# Substitutions in a minibinder against a DUF6922 domain-containing protein

The target was a DUF6922 domain-containing protein from Bacteria candidate phyla, possibly a single domain of it.

Target sequence: MKNVEAEQKIKQKIPHFLQPFLWSVNIDGLDVNEDKVYIINQILAFGDMKALAWIFKTYSLHELRDVFSRHGMRIYREAGFYFVKDILLGIREVFDPTKYVSTKF

Starting binder: QLEISILQLFELMEESGDSSATEIFERFRDSYESQKPYTEDSLEEKEKFKEKIIEFLEEENPDLVEEFLKKNQ

Modelled complex:
């Protein structure tokens, strides 16, 4: 079994400055590849510019779009959902916002 | 492929020592999120952000200007 992503995750540790945005777990227990859905959604939804730059450097744009489109979590504020979809990811397709936008205040 | 995202441009701008790009991005994001995306004010801030990035690209990486404009229609 050949796993290029596993080799990359050994070289690309999750930096400690991301911990505030990944508050549900200690980042030392996260795996860049196995936990990418959680990491990507949390940073897209709550990250600052430095955190966002890190995931765009760490994951390909195709991978970011795929996670957002197929594995989006219901954690976004409404305006943040549109900013992520339209501006950061450049997705022109219409998405159902109710699958992404949290009803929690 | 020479496609580049807005966020990949942040790395180039910060590496060049231009911290104004970070401030402009955060102001654009705040404006966009605080107003409806297509209000006149939101579009004005988006255009200011695009102008700053285009100016940066023309000096540092002019080949990327067309790709940036295409991505940020």
């Amino acid at each position: 079994m050949k796993n290029v992503e596993a080799e990359q995750k050994i070289k690309q540790k999750i930096p400690h400055f991301l911990q505030p945005f990944l508050w549900s777990v200690n980042i030392d227990g996260l795996d860049v590849n196995e936990d990418k859905v959680y990491i990507i959604n949390q940073i897209l939804a709550f990250g600052d510019m430095k955190a966002l730059a890190w995931i765009f450097k760490t994951y390909s744009l195709h991978e970011l779009r795929d996670v957002f489109s197929r594995h989006g979590m219901r954690i976004y504020r409404e305006a943040g959902f549109y900013f992520v979809k339209d501006i950061l990811l450049g997705i022109r397709e219409v998405f159902d916002p109710t699958k992404y936008v949290s009803t929690k205040f | 492929q020479l496609e580049i995202s807005i966020l990949q441009l942040f790395e180039l701008m910060e590496e060049s020592g231009d911290s104004s790009a970070t401030e402009i991005f955060e102001r654009f994001r705040d404006s966009y999120e605080s107003q409806k995306p297509y209000t006149e004010d939101s579009l004005e801030e988006k255009e200011k952000f695009k102008e700053k990035i285009i100016e940066f690209l023309e000096e540092e990486n002019p080949d990327l200007v067309e790709e940036f404009l295409k991505k940020n229609q």

All structures were modelled, so every effect on binding is a prediction and not a measurement.

## The binder's ends and the face toward target Met49

After the first round put isoleucine in place of the binder's Ser5 and glutamate in place of Lys71, it likely bound more loosely than the template (the best design so far, here the starting one). The variant could not be placed reliably on the target. Neither loop residue Ser5 nor Lys71 in helix 4 had made a steady contact, so the contacts did not explain the loss.

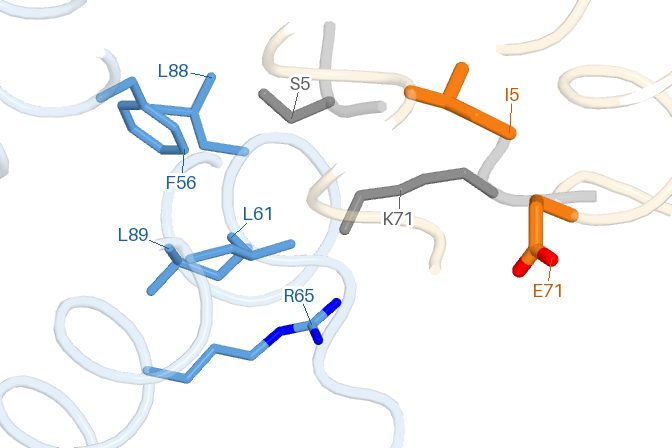
Binder Ile5 and Glu71 laid onto the earlier pose, with old side chains gray, new ones orange and target residues, including Phe56, Arg65 and Leu88, blue. In every panel, a dashed line is a polar contact in that particular model; the text goes by what most predictions agree on, which may be fewer bonds.

With asparagine in place of Phe10 and aspartate in place of Glu26, predicted binding came out weaker than for the template. Phe10, in helix 1, had rested on the target's Met49, and Glu26, in helix 2, had hydrogen-bonded to that residue's backbone. No dependable pose remained, perhaps because asparagine covers a methionine poorly or because aspartate has a shorter reach.

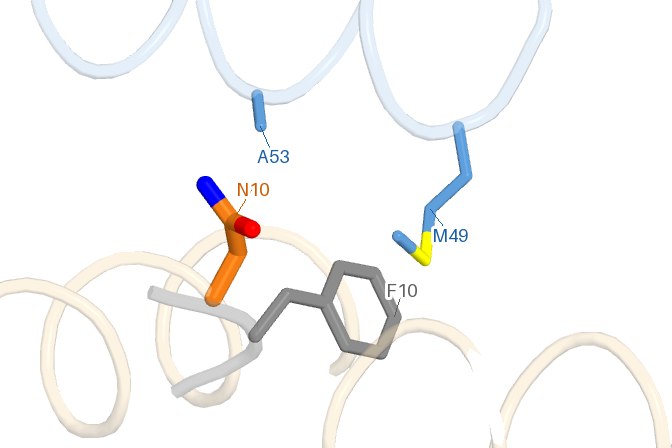
Binder Asn10 laid onto the earlier pose, with target Met49 and Ala53.

The sequence containing asparagine in place of Glu3 and lysine in place of Leu7 was predicted to bind more loosely. Glu3 had formed a salt bridge with the target's Arg65, while Leu7, in helix 1, had lain against target Leu52 and Phe56. The variant's position was uncertain, and neither substitution could be blamed separately.

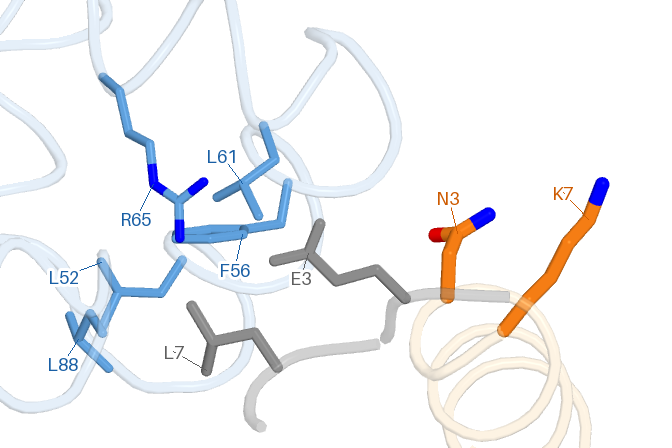
Binder Asn3 and Lys7 laid onto the earlier pose, with target Leu52, Phe56 and Arg65.

## Helix 2 and the flanking positions

For this binder, histidine in place of Tyr32, methionine in place of Glu33 and glycine in place of Lys71 hindered predicted binding. In helix 2, Tyr32 had covered the target's Phe83 and Ile87, and Glu33 had met target Ala79. The complex became ill-defined, possibly because the smaller, more polar histidine suited that hydrophobic patch less well.

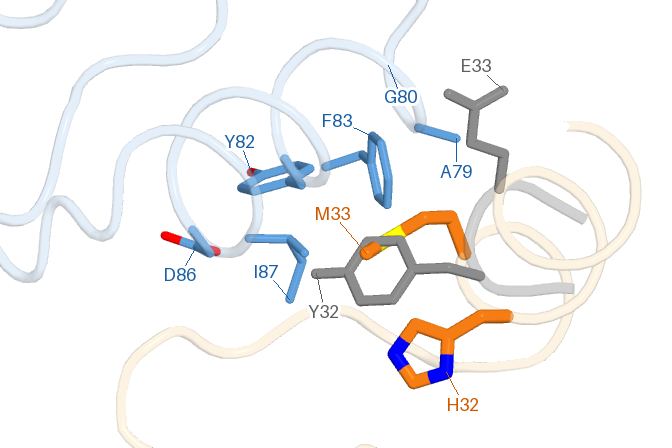
Binder His32 and Met33, with target Ala79, Phe83 and Ile87.

Against the target, alanine in place of Glu14 and isoleucine in place of Glu33 made for a worse predicted binder, with no settled pose. Glu14, in helix 1, had only grazed target Met49. Both substitutions removed a negative charge, and a branched isoleucine may have fitted poorly against target Ala79.

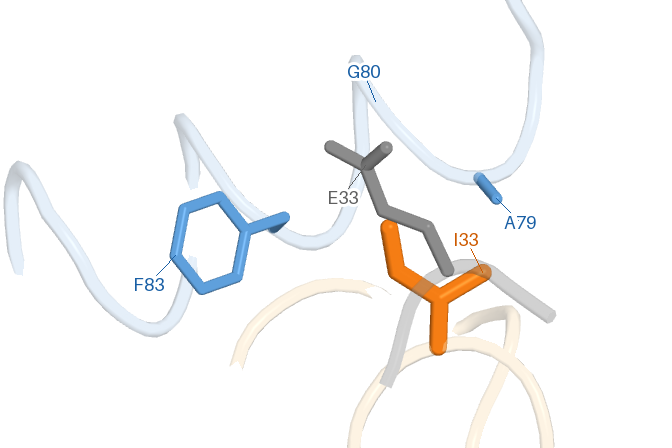
Binder Ile33, with target Ala79, Gly80 and Phe83.

After round six introduced tryptophan in place of Phe28 and tyrosine in place of Glu33, the binder likely bound more loosely. The original residues had met the target's Phe83 and Ala79, respectively. Larger rings may have crowded helix 2, although the model was too uncertain to show this.

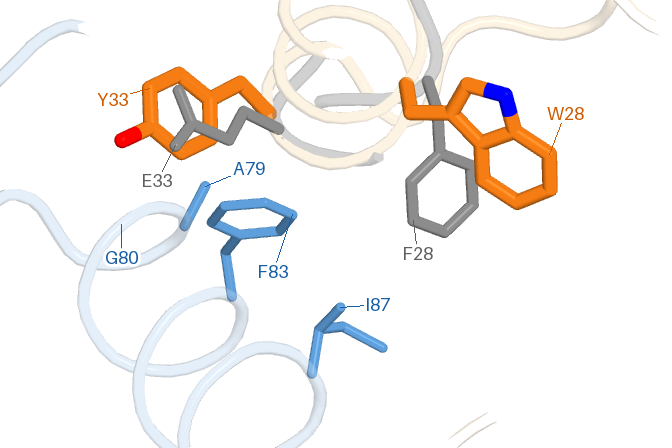
Binder Trp28 and Tyr33, with target Ala79, Phe83 and Ile87.

With tyrosine in place of both Ile6 and Glu14, and arginine in place of Lys71, computed binding came out weaker. Ile6 and Glu14 had lightly brushed target Ile87 and Met49 from helix 1. The variant found no reliable placement, and such faint original contacts offered little explanation.

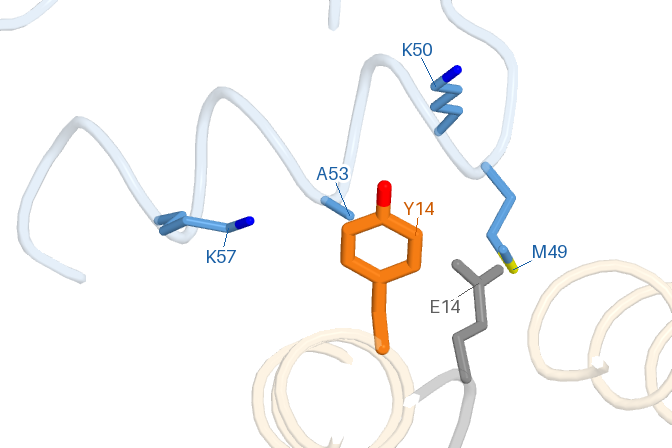
Binder Tyr14 laid onto the earlier pose, with target Met49, Ala53 and Lys57.

The sequence containing methionine in place of Glu3 and asparagine in place of Lys71 was predicted to bind about as tightly as the template, which was retained. The salt bridge to target Arg65 disappeared, neither new residue made a steady contact, and the binder's Leu7 picked up target Ala53. The salt bridge therefore seemed dispensable.

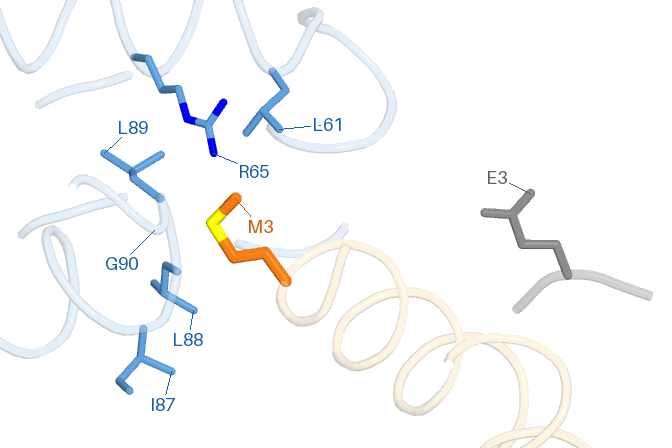
Binder Met3, with the old binder laid onto the new pose, and target Leu61, Arg65 and Leu88.

For this binder, alanine in place of Ser5 and phenylalanine in place of Tyr32 hindered modelled binding and left the pose unresolved. Ser5 had held no steady contact. Phenylalanine kept a ring to offer the target's Phe83 and Ile87, so the missing hydroxyl may have mattered, though this was not tested alone.

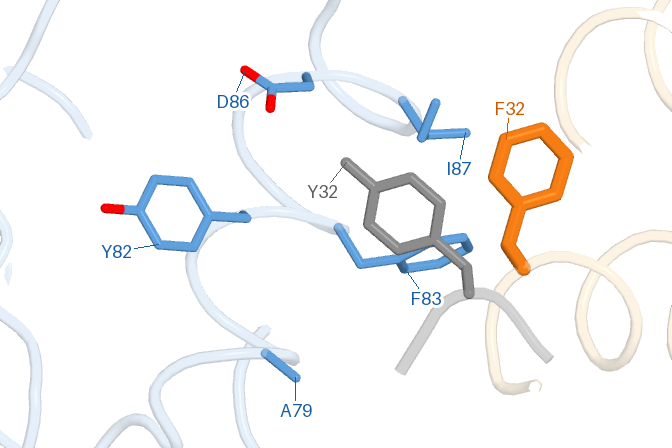
Binder Phe32 laid onto the earlier pose, with target Phe83, Asp86 and Ile87.

Against the target, tryptophan in place of Leu7, methionine in place of Phe28 and isoleucine in place of Tyr32 made for a worse binder in the prediction. No trustworthy arrangement emerged. Bulk had been added where the binder met target Leu52 and Phe56, and aromatic rings removed from target Phe83, suggesting that hydrophobicity without the matching shape was insufficient.

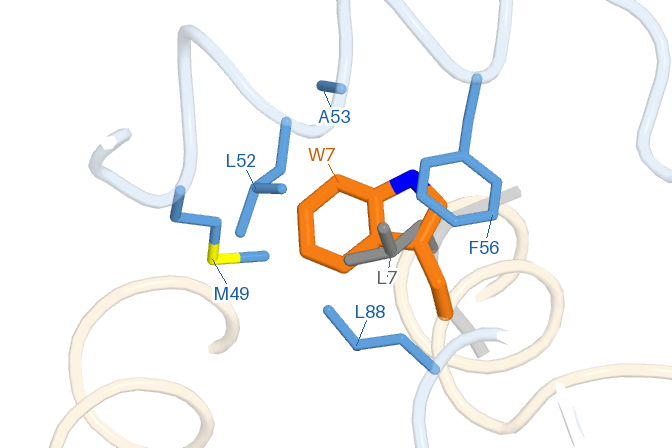
Binder Trp7, with target Leu52, Ala53 and Phe56.

After round eleven placed tyrosine in place of Phe10, phenylalanine in place of Tyr32 and glutamate in place of Lys71, the binder likely held more loosely. Its orientation was again doubtful. A hydroxyl added beside the target's nonpolar Met49, or one removed from the ring over target Phe83 and Ile87, could have contributed.

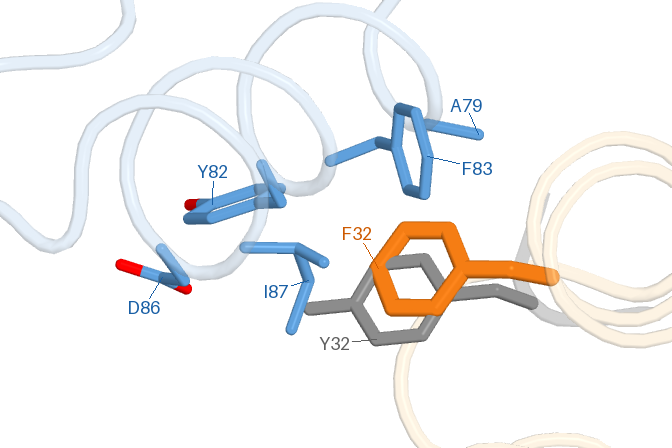
Binder Phe32, with target Phe83, Asp86 and Ile87.

With tyrosine in place of Arg29 and isoleucine in place of Lys71, predicted binding came out weaker, without a well-defined complex. From helix 2, Arg29 had lain along target Phe83 and hydrogen-bonded to the backbone of target Gly47. A rigid tyrosine probably could not serve both roles as the long, flexible arginine had.

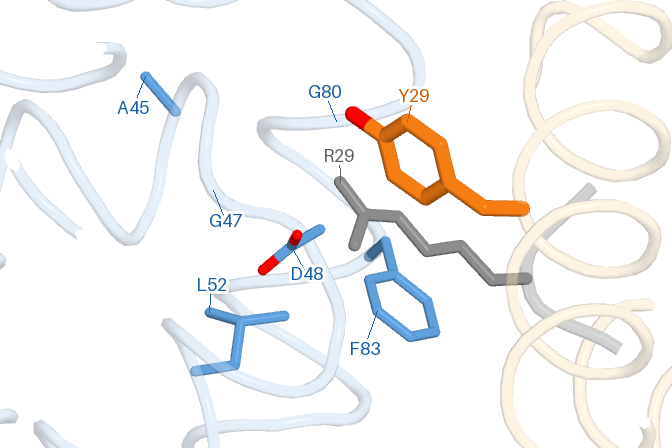
Binder Tyr29, with target Gly47, Asp48 and Phe83.

## Helices 1 to 3 along the target's hydrophobic surface

The sequence containing valine in place of Thr22 and glycine in place of Lys36 was predicted to bind far more tightly, and became the template. Position 22, in helix 2, still met target Met49, but with a methyl replacing a hydroxyl, plausibly a better match for methionine. Position 36 made no steady contact before or after, although glycine may have freed its loop. The binder shifted, bringing Ile6 onto target Phe56 and Leu88, and Leu7 onto target Lys57. The gain could be assigned only to the pair.

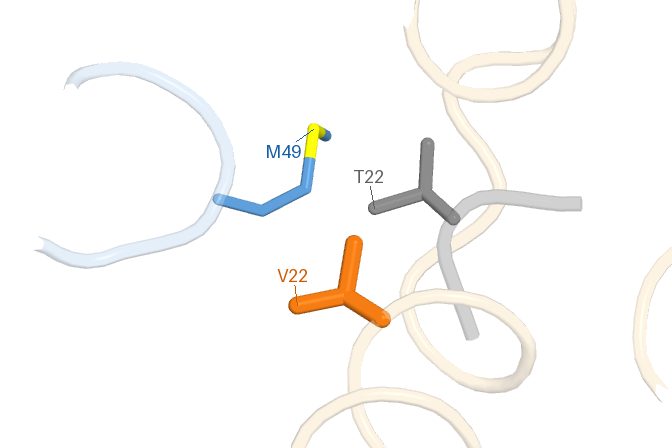
Binder Val22, with target Met49.

For this binder, lysine in place of Leu7, proline in place of Ser42 and arginine in place of Lys46 helped predicted binding, and all were carried forward. In helix 3, Lys46 had only skimmed target Asp86 and Ile87. Arg46 lay against target Ile87 and Gly90 and hydrogen-bonded to the backbone of target Ile87 and Leu88. Arginine suits the exposed carbonyls at a helix end, which may have outweighed the nearby positive charge of target Arg65.

Pro42 met target Asp86 as the serine had. Lys7 kept target Phe56 but not Lys57, and the binder's Glu14 lost target Met49. Lysine at position 7, part of the weaker variant in round three, was thus tolerated in this setting.

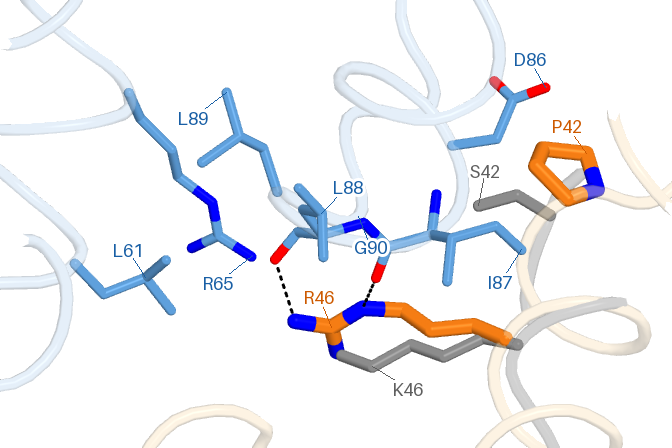
Binder Arg46 and Pro42, with target Arg65, Asp86, Ile87, Leu88 and Gly90.

Against the target, leucine in place of Phe10, methionine in place of Arg46 and lysine in place of the binder's Phe49 made for a far worse predicted binder. Leu10 retained target Met49, Leu52, Ala53 and Phe56 but no longer reached Leu88. Met46 kept only target Ile87, its side chain unable to donate the arginine's hydrogen bonds. Lys49, in helix 3, gave up the phenylalanine's contact with target Ile87, and the binder's Leu43 left target Arg92. Helix 3 had lost much of its hold, a plausible reason for the drop.

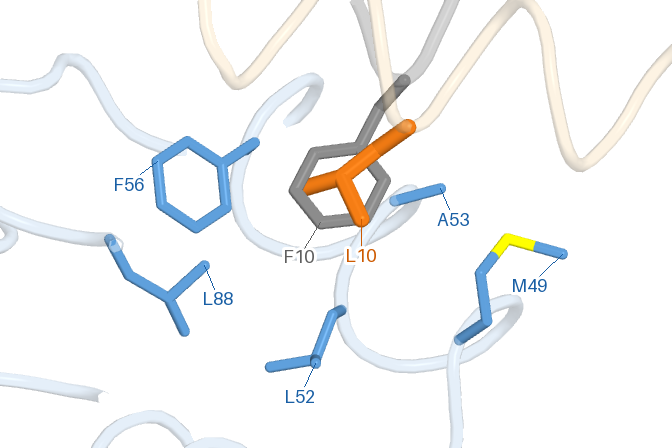
Binder Leu10, with target Met49, Leu52, Ala53, Phe56 and Leu88.

After round sixteen put valine in place of Lys7 and leucine in place of Phe25, the binder likely bound far more loosely. Val7 touched target Leu61 instead of Phe56. In helix 2, Phe25 had spanned target Met49, Leu52 and Phe83, whereas Leu25 reached only Met49. Both replacements were shorter and may have left the hydrophobic surface poorly covered.

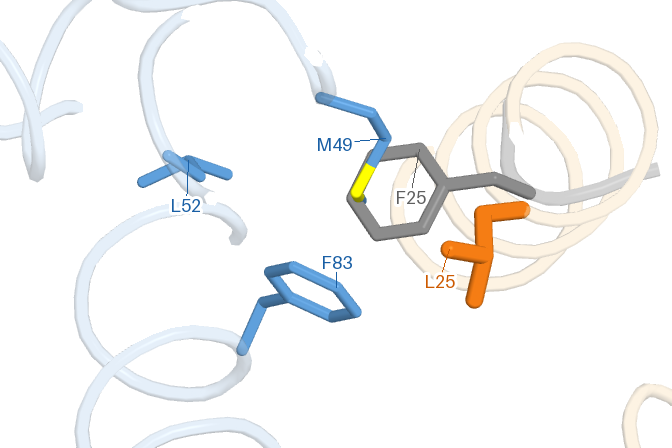
Binder Leu25, with target Met49, Leu52 and Phe83.

## Positions around target Met49 and away from the contact surface

With isoleucine in place of Met13 and glutamate in place of Ser19, computed binding came out stronger, and this variant became the template. Position 13, in helix 1, stayed on target Met49, while position 19 had no steady partner in either form. The binder's Phe10 lost target Leu88, and its Glu14 lost target Ala53, so the contacts did not account for the gain. A less flexible isoleucine, or a glutamate stabilizing the start of helix 2, might have contributed.

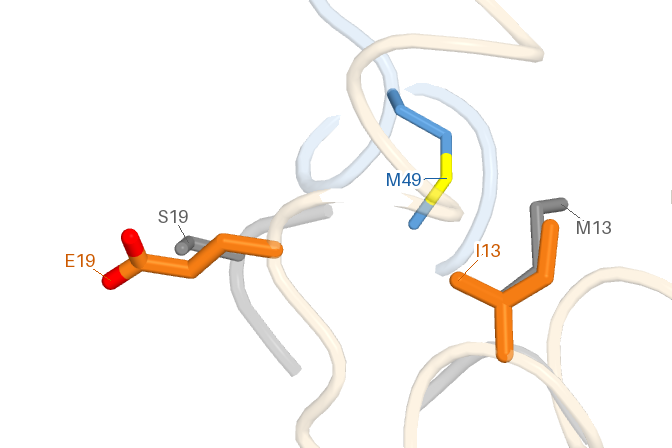
Binder Ile13 and Glu19, with target Met49.

The sequence containing glutamine in place of both Glu23 and Glu47 was predicted to bind more loosely and was set aside. These positions, in helices 2 and 3, had no steady target contact before or after. The cause was unclear, although removing negative charge could have altered helix stability or longer-range attraction.

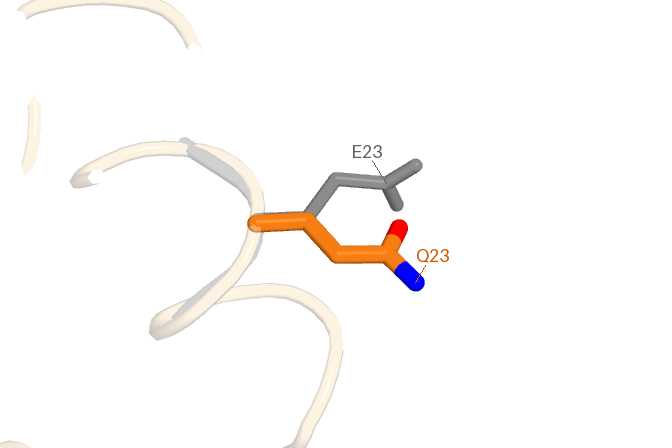
Binder Gln23, with no target residue close enough to be drawn.

## The interface as a whole

The best design came from round seventeen and carried Lys7, Ile13, Glu19, Val22, Gly36, Pro42 and Arg46. It was predicted to bind far better than the starting binder, with a confidently modelled interface.

Final sequence: QLEISIKQLFELIEESGDESAVEIFERFRDSYESQGPYTEDPLEEREKFKEKIIEFLEEENPDLVEEFLKKNQ

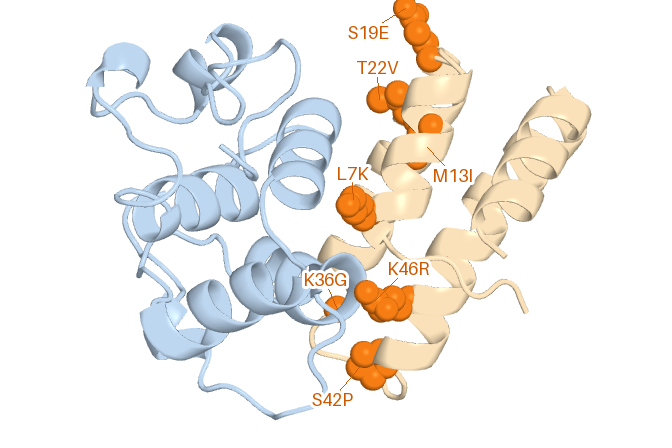
The final complex, with the target pale blue, the binder pale orange and side chains that differ from the start as orange spheres.

The predictions favored hydrophobic coverage of the target's Met49, Leu52, Phe56, Phe83 and Ile87. The binder's Phe10, Ile13, Val22 and Phe25 surrounded target Met49, with Phe25 bridging to target Phe83, while Ile6 and the long stem of Lys7 covered target Phe56. Aromatic rings at binder positions 28, 32 and 49 met the target's Phe83–Ile87 patch, and Glu33 lay against target Ala79 and Gly80.

The favored polar residues combined packing with hydrogen bonding: Arg29 to the backbone of target Gly47, Tyr32 to target Asp86, and Arg46 to the backbone of target Ile87 and Leu88. Since substitutions were always made in groups, individual preferences remained inferences. With that reservation, the predictions argued against shrinking or enlarging the interface rings, replacing either arginine or Tyr32, and exchanging Glu23, Glu33 or Glu47 for uncharged residues.